User: What surface does this nanobody cover on its target, a tRNA methyltransferase from Bacillales?

Target: MKIFENIINHKVSTITTEELLKYAKQFQISINQTQAKQIANYLRGKQVNIFQDSERSKIIKEIAKIAGPDTAREVNKLFMQFTK

Starting nanobody: QVQLVESGGGLVQAGGSLRLSCAVSGRTGGIQAIGWFRQAPGKEREFVATIITRVGLLLYADSVKGRFTISRDTAKNMVFLQMNSLKIEDTALYYCAVASRLESRGDSIFDAVDYWGQGTQVTVSS

The predicted pose of the binder on its target:
């Protein structure tokens, strides 16, 4: 059973705009309310696995599209802390 | 290599509070997650709360969010679960757990959890 993968992936798939803004502030990642809403809407209901390189890369590409490459790079650094 | 000893369980009335403690000893370097799980009779073990140690992220099961708080005293190698507004449904054997990896190992269906404690019983009465 992949317990911690499931816990983290579940949080990603259920994250709200408010939670996303809270985490962005905690990790000093630049995301405004409009961008956070768009990212949360993209993630909601998807069964993403950030521990798979291809699925993680799709998420990071979409974040870059919504919030720019610098923000996407910072999010990728955070995701890499989970997968090492 | 790591030992986990839970304490603080007991009998409490619904609406009450308990604080569980987990003493972590042994080789604690490399721990990436420390958390609490629970198992009620006849049910599968379920996630309650965890700390992702390298980033300090706190994650909770939906059923306990807002009522339970996980915390850590790193100097004493202690992890705590403050349980408020307890419900009869919270009755379970509560386990402390640690993992050195968040990702499952490639050739196994085993949990990522490396070490489990023996558990402490929490019983909530009406």
């Amino acid at each position: 059973m992949k317990i911690f993968e499931n816990i983290i992936n579940h949080k990603v798939s259920t994250i709200t705009t408010e939670e996303l803004l809270k985490y962005a502030k905690q990790f000093q990642i630049s995301i405004n309310q409009t961008q956070a809403k768009q990212i949360a809407n993209y993630l909601r209901g998807k069964q993403v696995n950030i521990f798979q390189d291809s699925e993680r890369s799709k998420i990071i590409k979409e974040i870059a599209k919504i919030a720019g490459p610098d923000t996407a790079r910072e999010v990728n650094k955070l995701f890499m802390q989970f997968t090492k | 290599q790591v030992q986990l000893v839970e304490s603080g369980g007991g009998l409490v009335q619904a609406g009450g509070s308990l604080r569980l403690s987990c003493a972590v000893s042994g080789r604690t370097g490399g721990i990436q997650a420390i958390g609490w799980f629970r198992q009620a009779p006849g049910k599968e073990r379920e996630f309650v709360a965890t700390i992702i140690t390298r980033v300090g992220l706190l994650l909770y099961a939906d059923s306990v969010k807002g009522r339970f708080t996980i915390s850590r005293d790193t100097a004493k190698n202690m992890v705590f679960l403050q349980m408020n507004s307890l419900k009869i449904e919270d009755t379970a054997l509560y386990y402390c757990a640690v993992a050195s990896r968040l990702e499952s190992r490639g050739d196994s269906i085993f949990d990522a959890v490396d070490y489990w404690g023996q558990g402490t019983q929490v019983t909530v009465s009406s």

Model: It covers a largely hydrophobic, helical surface that includes target I3, F4, I7, I8, Y23, F27, L78 and F82, along with the loop residue F51. Numbering is sequential along each chain and follows no antibody scheme. All structures and outcomes here are computed, and none is confirmed by experiment.

User: What does A99->G do in the nanobody's CDR3?

Model: A99 rests against target F4. The variant ranks higher than the start and becomes the current lead. Glycine only grazes the target, but the pose shifts: binder Q32, A112 and D114 pick up target M1, while binder L102 leaves target F4 and F82. Removing the methyl group probably lets the loop settle differently.

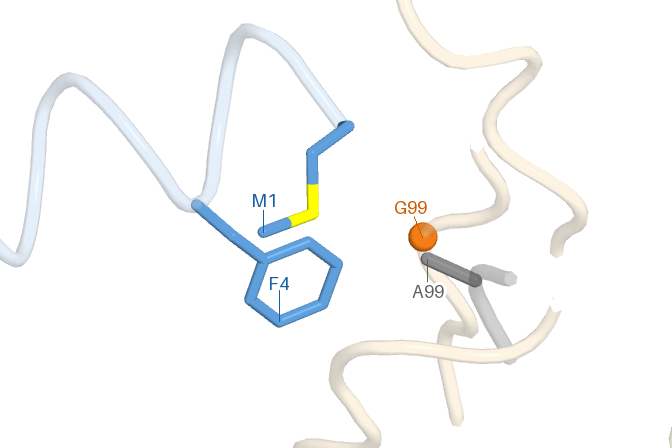
A99->G is shown near target M1 and F4, with the old side chain gray, the new one orange and target residues blue. Dashes in these pictures mark polar contacts in a single prediction; only those that persist from model to model count as bonds in the text.

User: What about A33->K with L59->V?

Model: A33, in CDR1, touches target M1 and F4, and L59, in CDR2, touches target I8 and K11. The predicted loss is large, and no reliable pose emerges. A long, charged lysine may fit poorly beside target F4, though either mutation could be responsible.

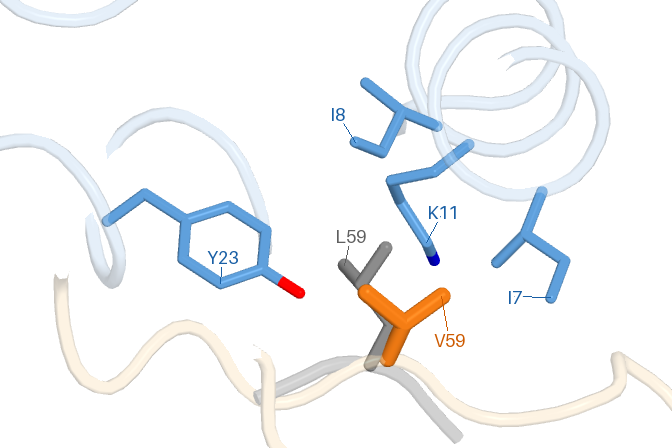
L59->V is shown with target I7, I8, K11 and Y23.

User: How do A97->Y and G99->P fare?

Model: In CDR3, A97 contacts target F4, which G99 hardly reaches. This variant scores below the current lead. Y97 meets target I3 and P99 meets target F4, but binder F37 and T50 lose their hold on that ring. The added bulk may displace existing packing.

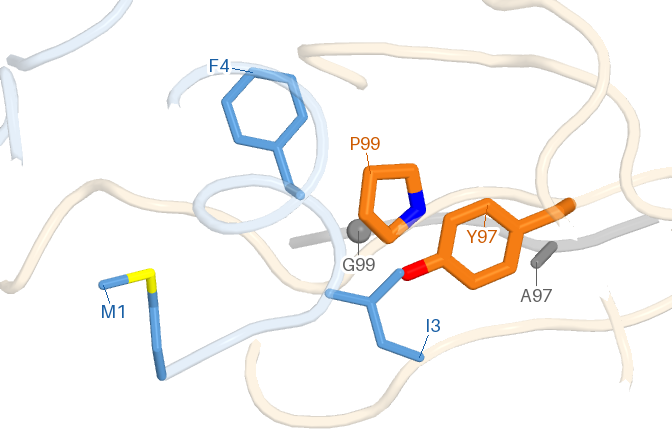
A97->Y and G99->P are shown with target M1, I3 and F4.

User: And A33->I with L59->R?

Model: A33 sits on target M1 and F4, and L59 on target I8 and K11. The pair ranks far lower, with no dependable placement. Isoleucine could crowd target F4, or arginine could be repelled by target K11.

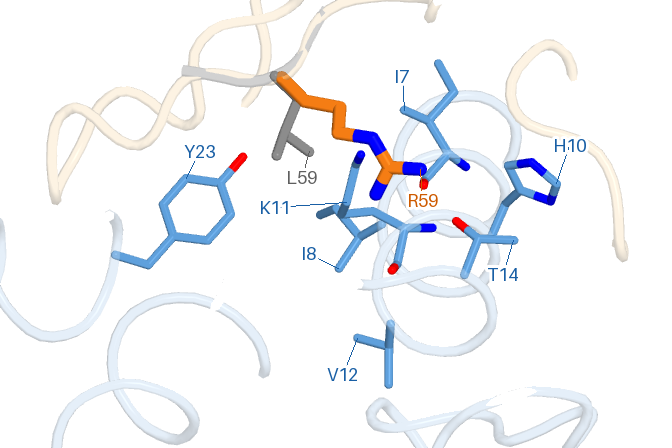
L59->R is overlaid on the earlier pose, near target I7, I8, K11 and Y23.

User: What happens with S100->L and R101->V?

Model: In CDR3, S100 brushes target M1 and R101 forms a salt bridge with target E5. Predicted affinity is essentially unchanged, so the current lead stays. Both new residues merely skim target M1, which suggests that the salt bridge is dispensable here.

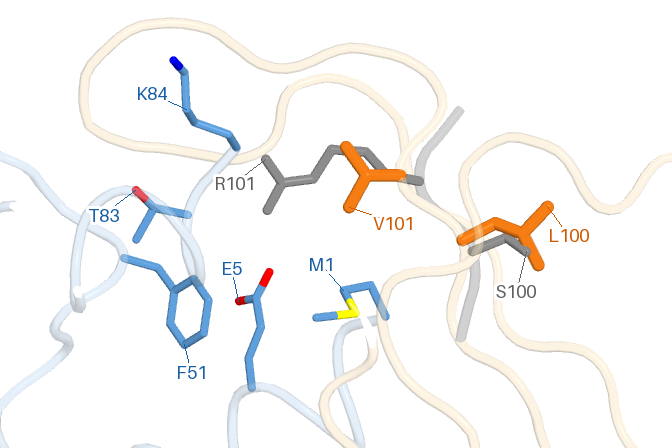
S100->L and R101->V are shown with target M1, E5 and F51.

User: What about V55->I with S108->G?

Model: V55, in CDR2, lies against target L78, Q81 and F82, while S108, in CDR3, has no consistent partner. The result is a predicted gain, and both mutations join the current lead. I55 keeps those contacts and also reaches target F27, whereas G108 still makes no lasting contact. Better filling of this hydrophobic patch is the likely reason, although neither mutation is tested alone.

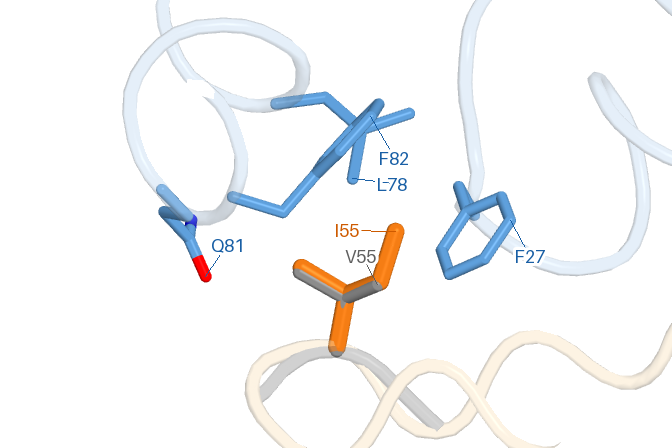
V55->I is shown with target F27, L78, Q81 and F82.

User: How does L57->H with D114->E compare?

Model: L57, in CDR2, leans on target Y23 and F27. D114, in CDR3, hydrogen bonds to the backbone of target M1, K2 and I3. The variant scores far below the current lead, and its pose is uncertain. Histidine may be too polar for the aromatic patch, or the longer glutamate may misalign the hydrogen bonds.

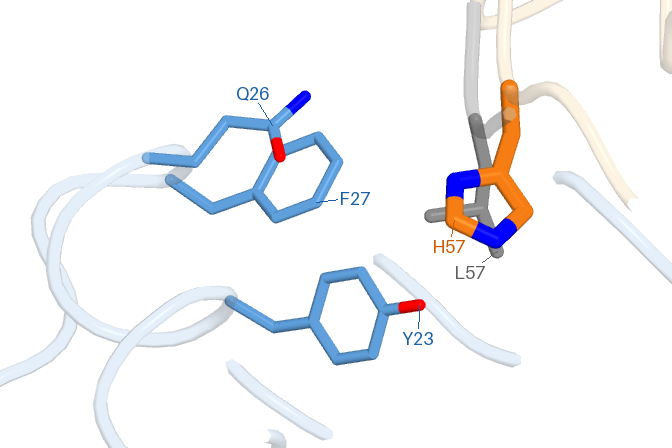
L57->H is shown with target Y23, Q26 and F27.

User: And Q32->D with I55->F?

Model: Q32, in CDR1, touches target M1, and I55 touches target F27, L78, Q81 and F82. The pair is expected to reduce affinity sharply. Both positions keep their partners, but binder L57 loses target F27. The phenylalanine may crowd its neighbor, or the new charge may be costly; the contacts alone hardly explain so large a drop.

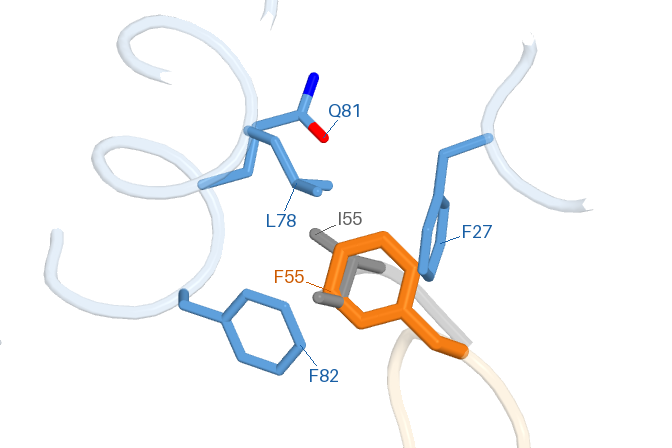
I55->F is shown with target F27, L78, Q81 and F82.

User: What does A112->P do?

Model: A112, in CDR3, lies against target M1. The variant ranks about level with the current lead and is not kept. Proline makes the same contact, so the loop seems to accept its ring without benefit.

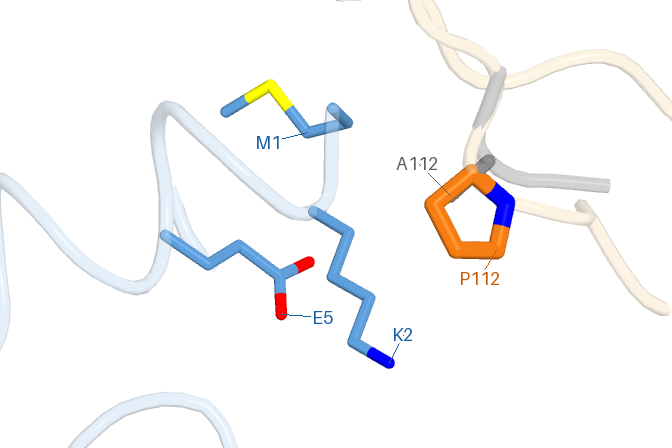
A112->P is shown with target M1, K2 and E5.

User: What about G99->N with A112->V?

Model: G99 grazes target M1 and F4, and A112 rests on that same methionine. Predicted affinity is lower. N99 now contacts target F4, V112 scarcely reaches target M1, and binder Q32 and V113 lose their contacts with it. As with alanine and proline, a side chain at 99 may hinder the loop's seating, though valine could contribute.

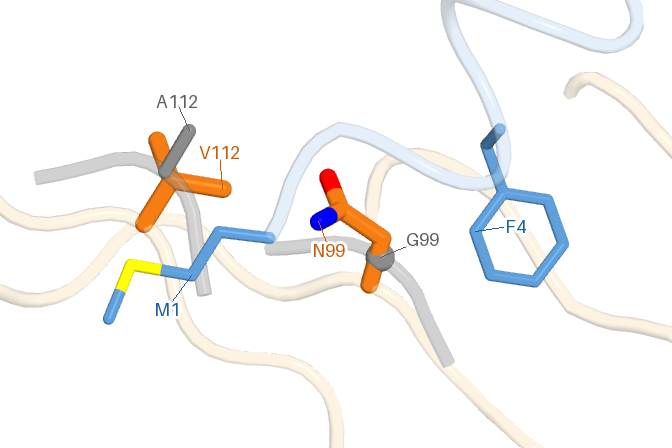
G99->N and A112->V are shown with target M1 and F4.

User: And S100->P alone?

Model: S100 has only a glancing contact with target M1. The mutation brings a large predicted loss. Proline touches just as little, but binder R101 loses its salt bridge to target E5, and binder V113 its backbone hydrogen bond to target M1. Since leucine is tolerated here, proline's backbone constraint is the likelier cause than its size.

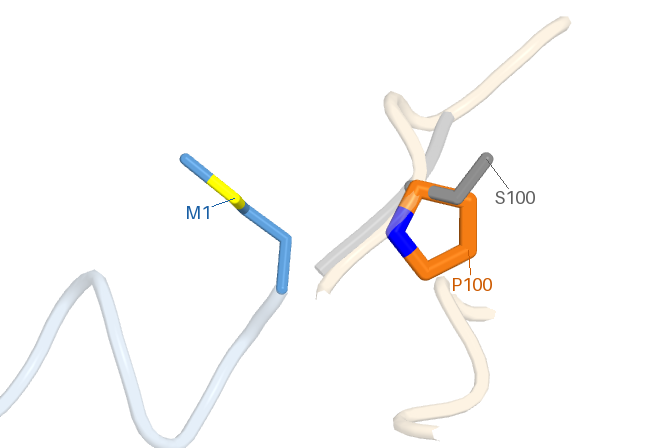
S100->P is shown with target M1.

User: How do L59->M and R101->F fare?

Model: L59 contacts target K11, and R101 pairs with target E5. The variant ranks far lower. M59 adds a contact with target I8, while F101 gives up the salt bridge. Valine at 101 also gives it up without a predicted penalty, so the contacts leave this result unexplained.

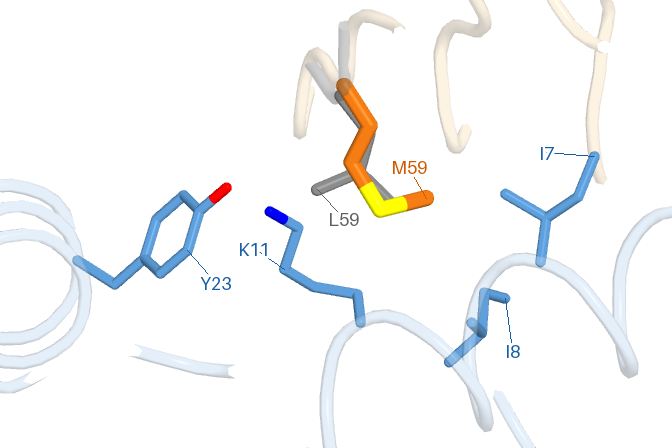
L59->M is shown with target I7, I8, K11 and Y23.

User: What happens with A33->L and V98->I?

Model: A33 meets target M1 and F4, and V98, in CDR3, lightly touches that phenylalanine. Predicted affinity is much lower, and the nanobody cannot be placed with confidence. Lysine, isoleucine and leucine at 33 all accompany this result, which suggests tight space, although each comes with another mutation.

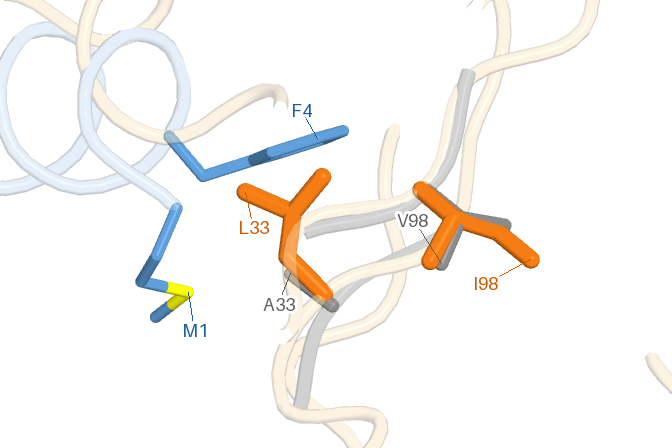
A33->L and V98->I are overlaid on the earlier pose, beside target M1 and F4.

User: What does Q32->L do?

Model: Q32 rests on target M1. The variant scores about the same as the current lead, which is retained. Leucine also rests on target M1, so that contact apparently does not need the amide.

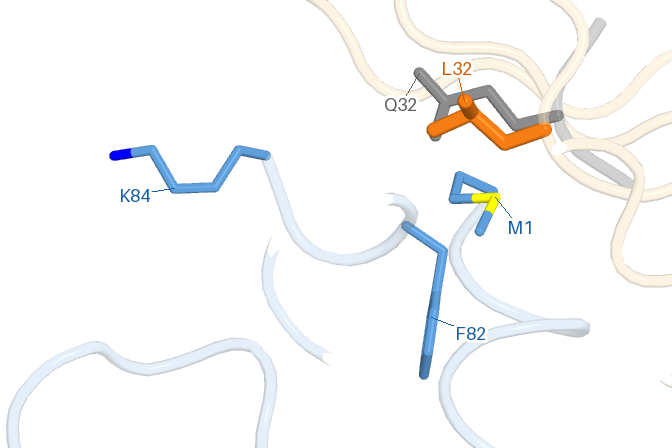
Q32->L is shown with target M1, F82 and K84.

User: And L57->T with V98->T?

Model: L57 covers target Y23 and F27, while V98 just brushes target F4. The predicted loss is large, with no trustworthy pose to inspect. Threonine is shorter and more polar than leucine and may cover those rings poorly, but the change at 98 could matter too.

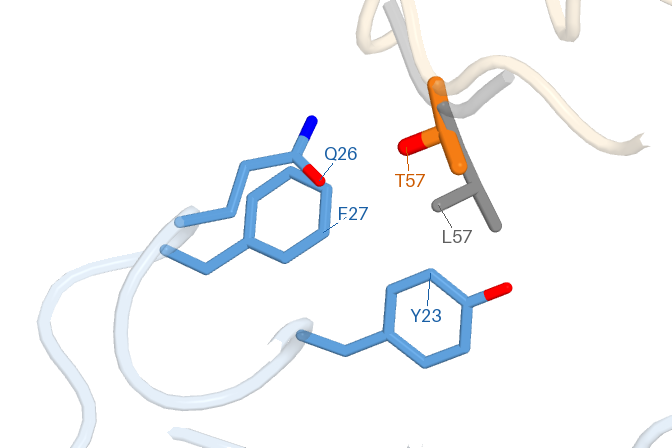
L57->T is overlaid on the earlier pose, beside target Y23, Q26 and F27.

User: What about I55->E with G56->Y?

Model: I55 sits among target F27, L78, Q81 and F82, and its neighbor G56 grazes target Q26. The pair scores far below the current lead. Y56 makes a backbone hydrogen bond to target Q26, but E55 loses target L78 and Q81. A carboxylate probably pays heavily for shedding water against this nonpolar patch, though the tyrosine may also strain the loop.

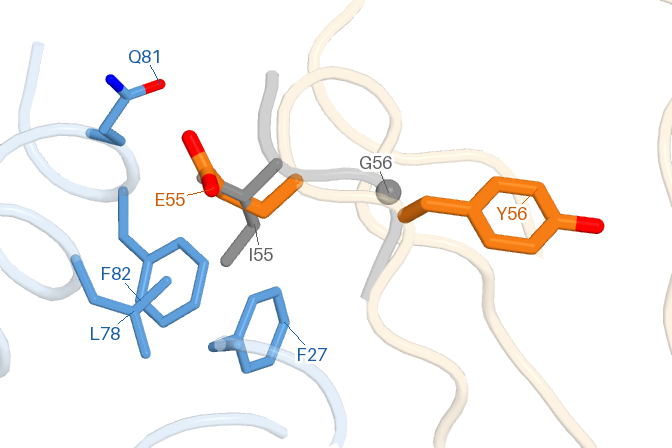
I55->E and G56->Y are shown with target F27, L78, Q81 and F82.

User: How does Q32->L with L58->P compare?

Model: Q32 contacts target M1, and L58, in CDR2, hardly touches target Y23. The pair is expected to enhance affinity and becomes the current lead. L32 now nestles among target F4, I8, F51 and F82, and binder R54 gains contacts with target Q81 and K84. Binder V113 and D114 give up hydrogen bonds to target M1, and P58 remains peripheral. Since Q32->L alone is neutral, proline may act indirectly, favoring an arrangement in which leucine reaches the hydrophobic cluster.

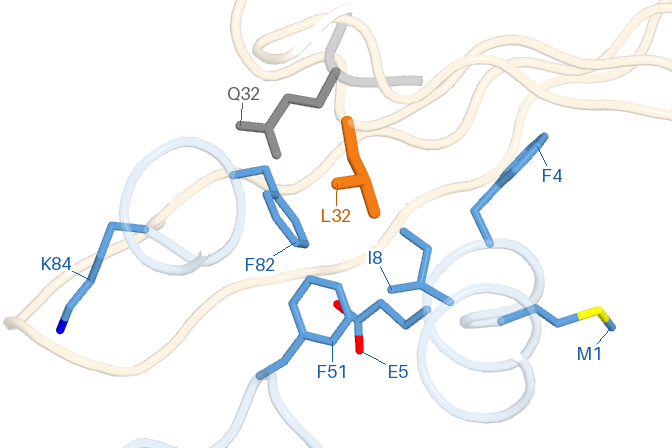
Q32->L is shown with target F4, I8, F51 and F82.

User: And L32->F with T50->V?

Model: L32 contacts target F4, I8, F51 and F82, and T50, in CDR2, contacts target F4. The variant ranks lower. V50 keeps its partner, while F32 loses target F82. The rigid ring may fit the cluster less well than leucine, though losing the threonine hydroxyl could also count.

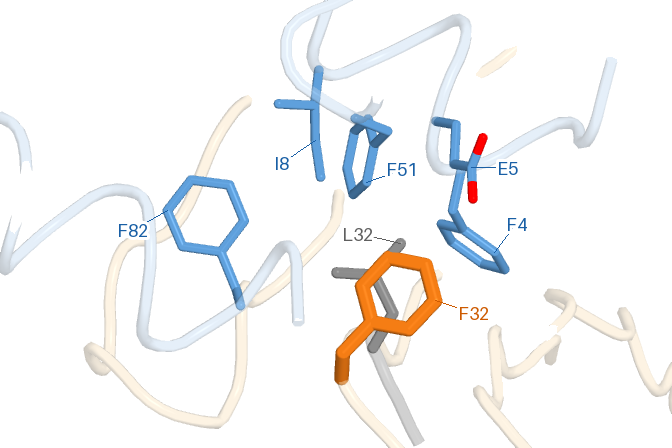
L32->F is shown with target F4, I8, F51 and F82.

User: Which design is best overall?

Model: It is the one carrying Q32->L, V55->I, L58->P, A99->G and S108->G. It ranks far higher than the start, and its interface is predicted with confidence.

Its sequence: QVQLVESGGGLVQAGGSLRLSCAVSGRTGGILAIGWFRQAPGKEREFVATIITRIGLPLYADSVKGRFTISRDTAKNMVFLQMNSLKIEDTALYYCAVGSRLESRGDGIFDAVDYWGQGTQVTVSS

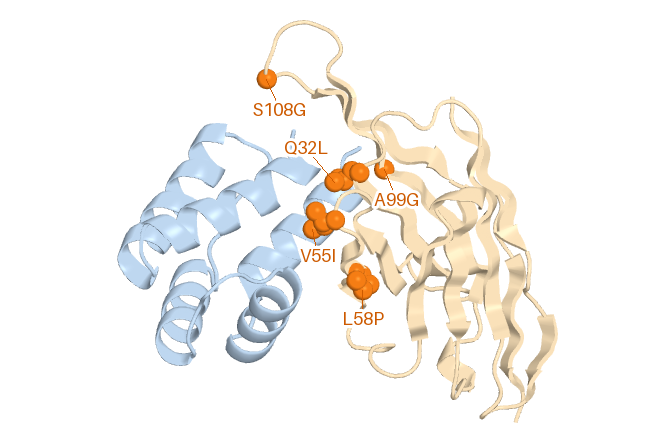
The whole complex is shown with the target pale blue, the binder pale orange and the side chains that differ from the start as orange spheres.

User: What does this target want from a binder?

Model: The predictions favor medium-sized aliphatic side chains against its aromatic surface. Binder L32 fills the cluster of target F4, I8, F51 and F82 when accompanied by binder P58. Binder I55 spans target F27, L78, Q81 and F82, and binder L57 covers target Y23 and F27.

Close to target F4, they favor small binder residues: alanine at 33 and 97, and glycine at 99. The binder's framework aromatics F37, F47 and W116 together cover target I3, F4 and I7. Polar contacts complete the modelled interface, with binder D114 and R54 bonding to the backbone of target I3 and K84, and binder K65 and R101 pairing with target E19 and E5, although the latter salt bridge appears optional.

The predictions disfavor proline at binder position 100. They also argue against larger residues at 33 and 99, aromatic or charged ones at 32 and 55, polar ones at 57, and replacing L59, though these lessons rest mostly on paired mutations and are less certain.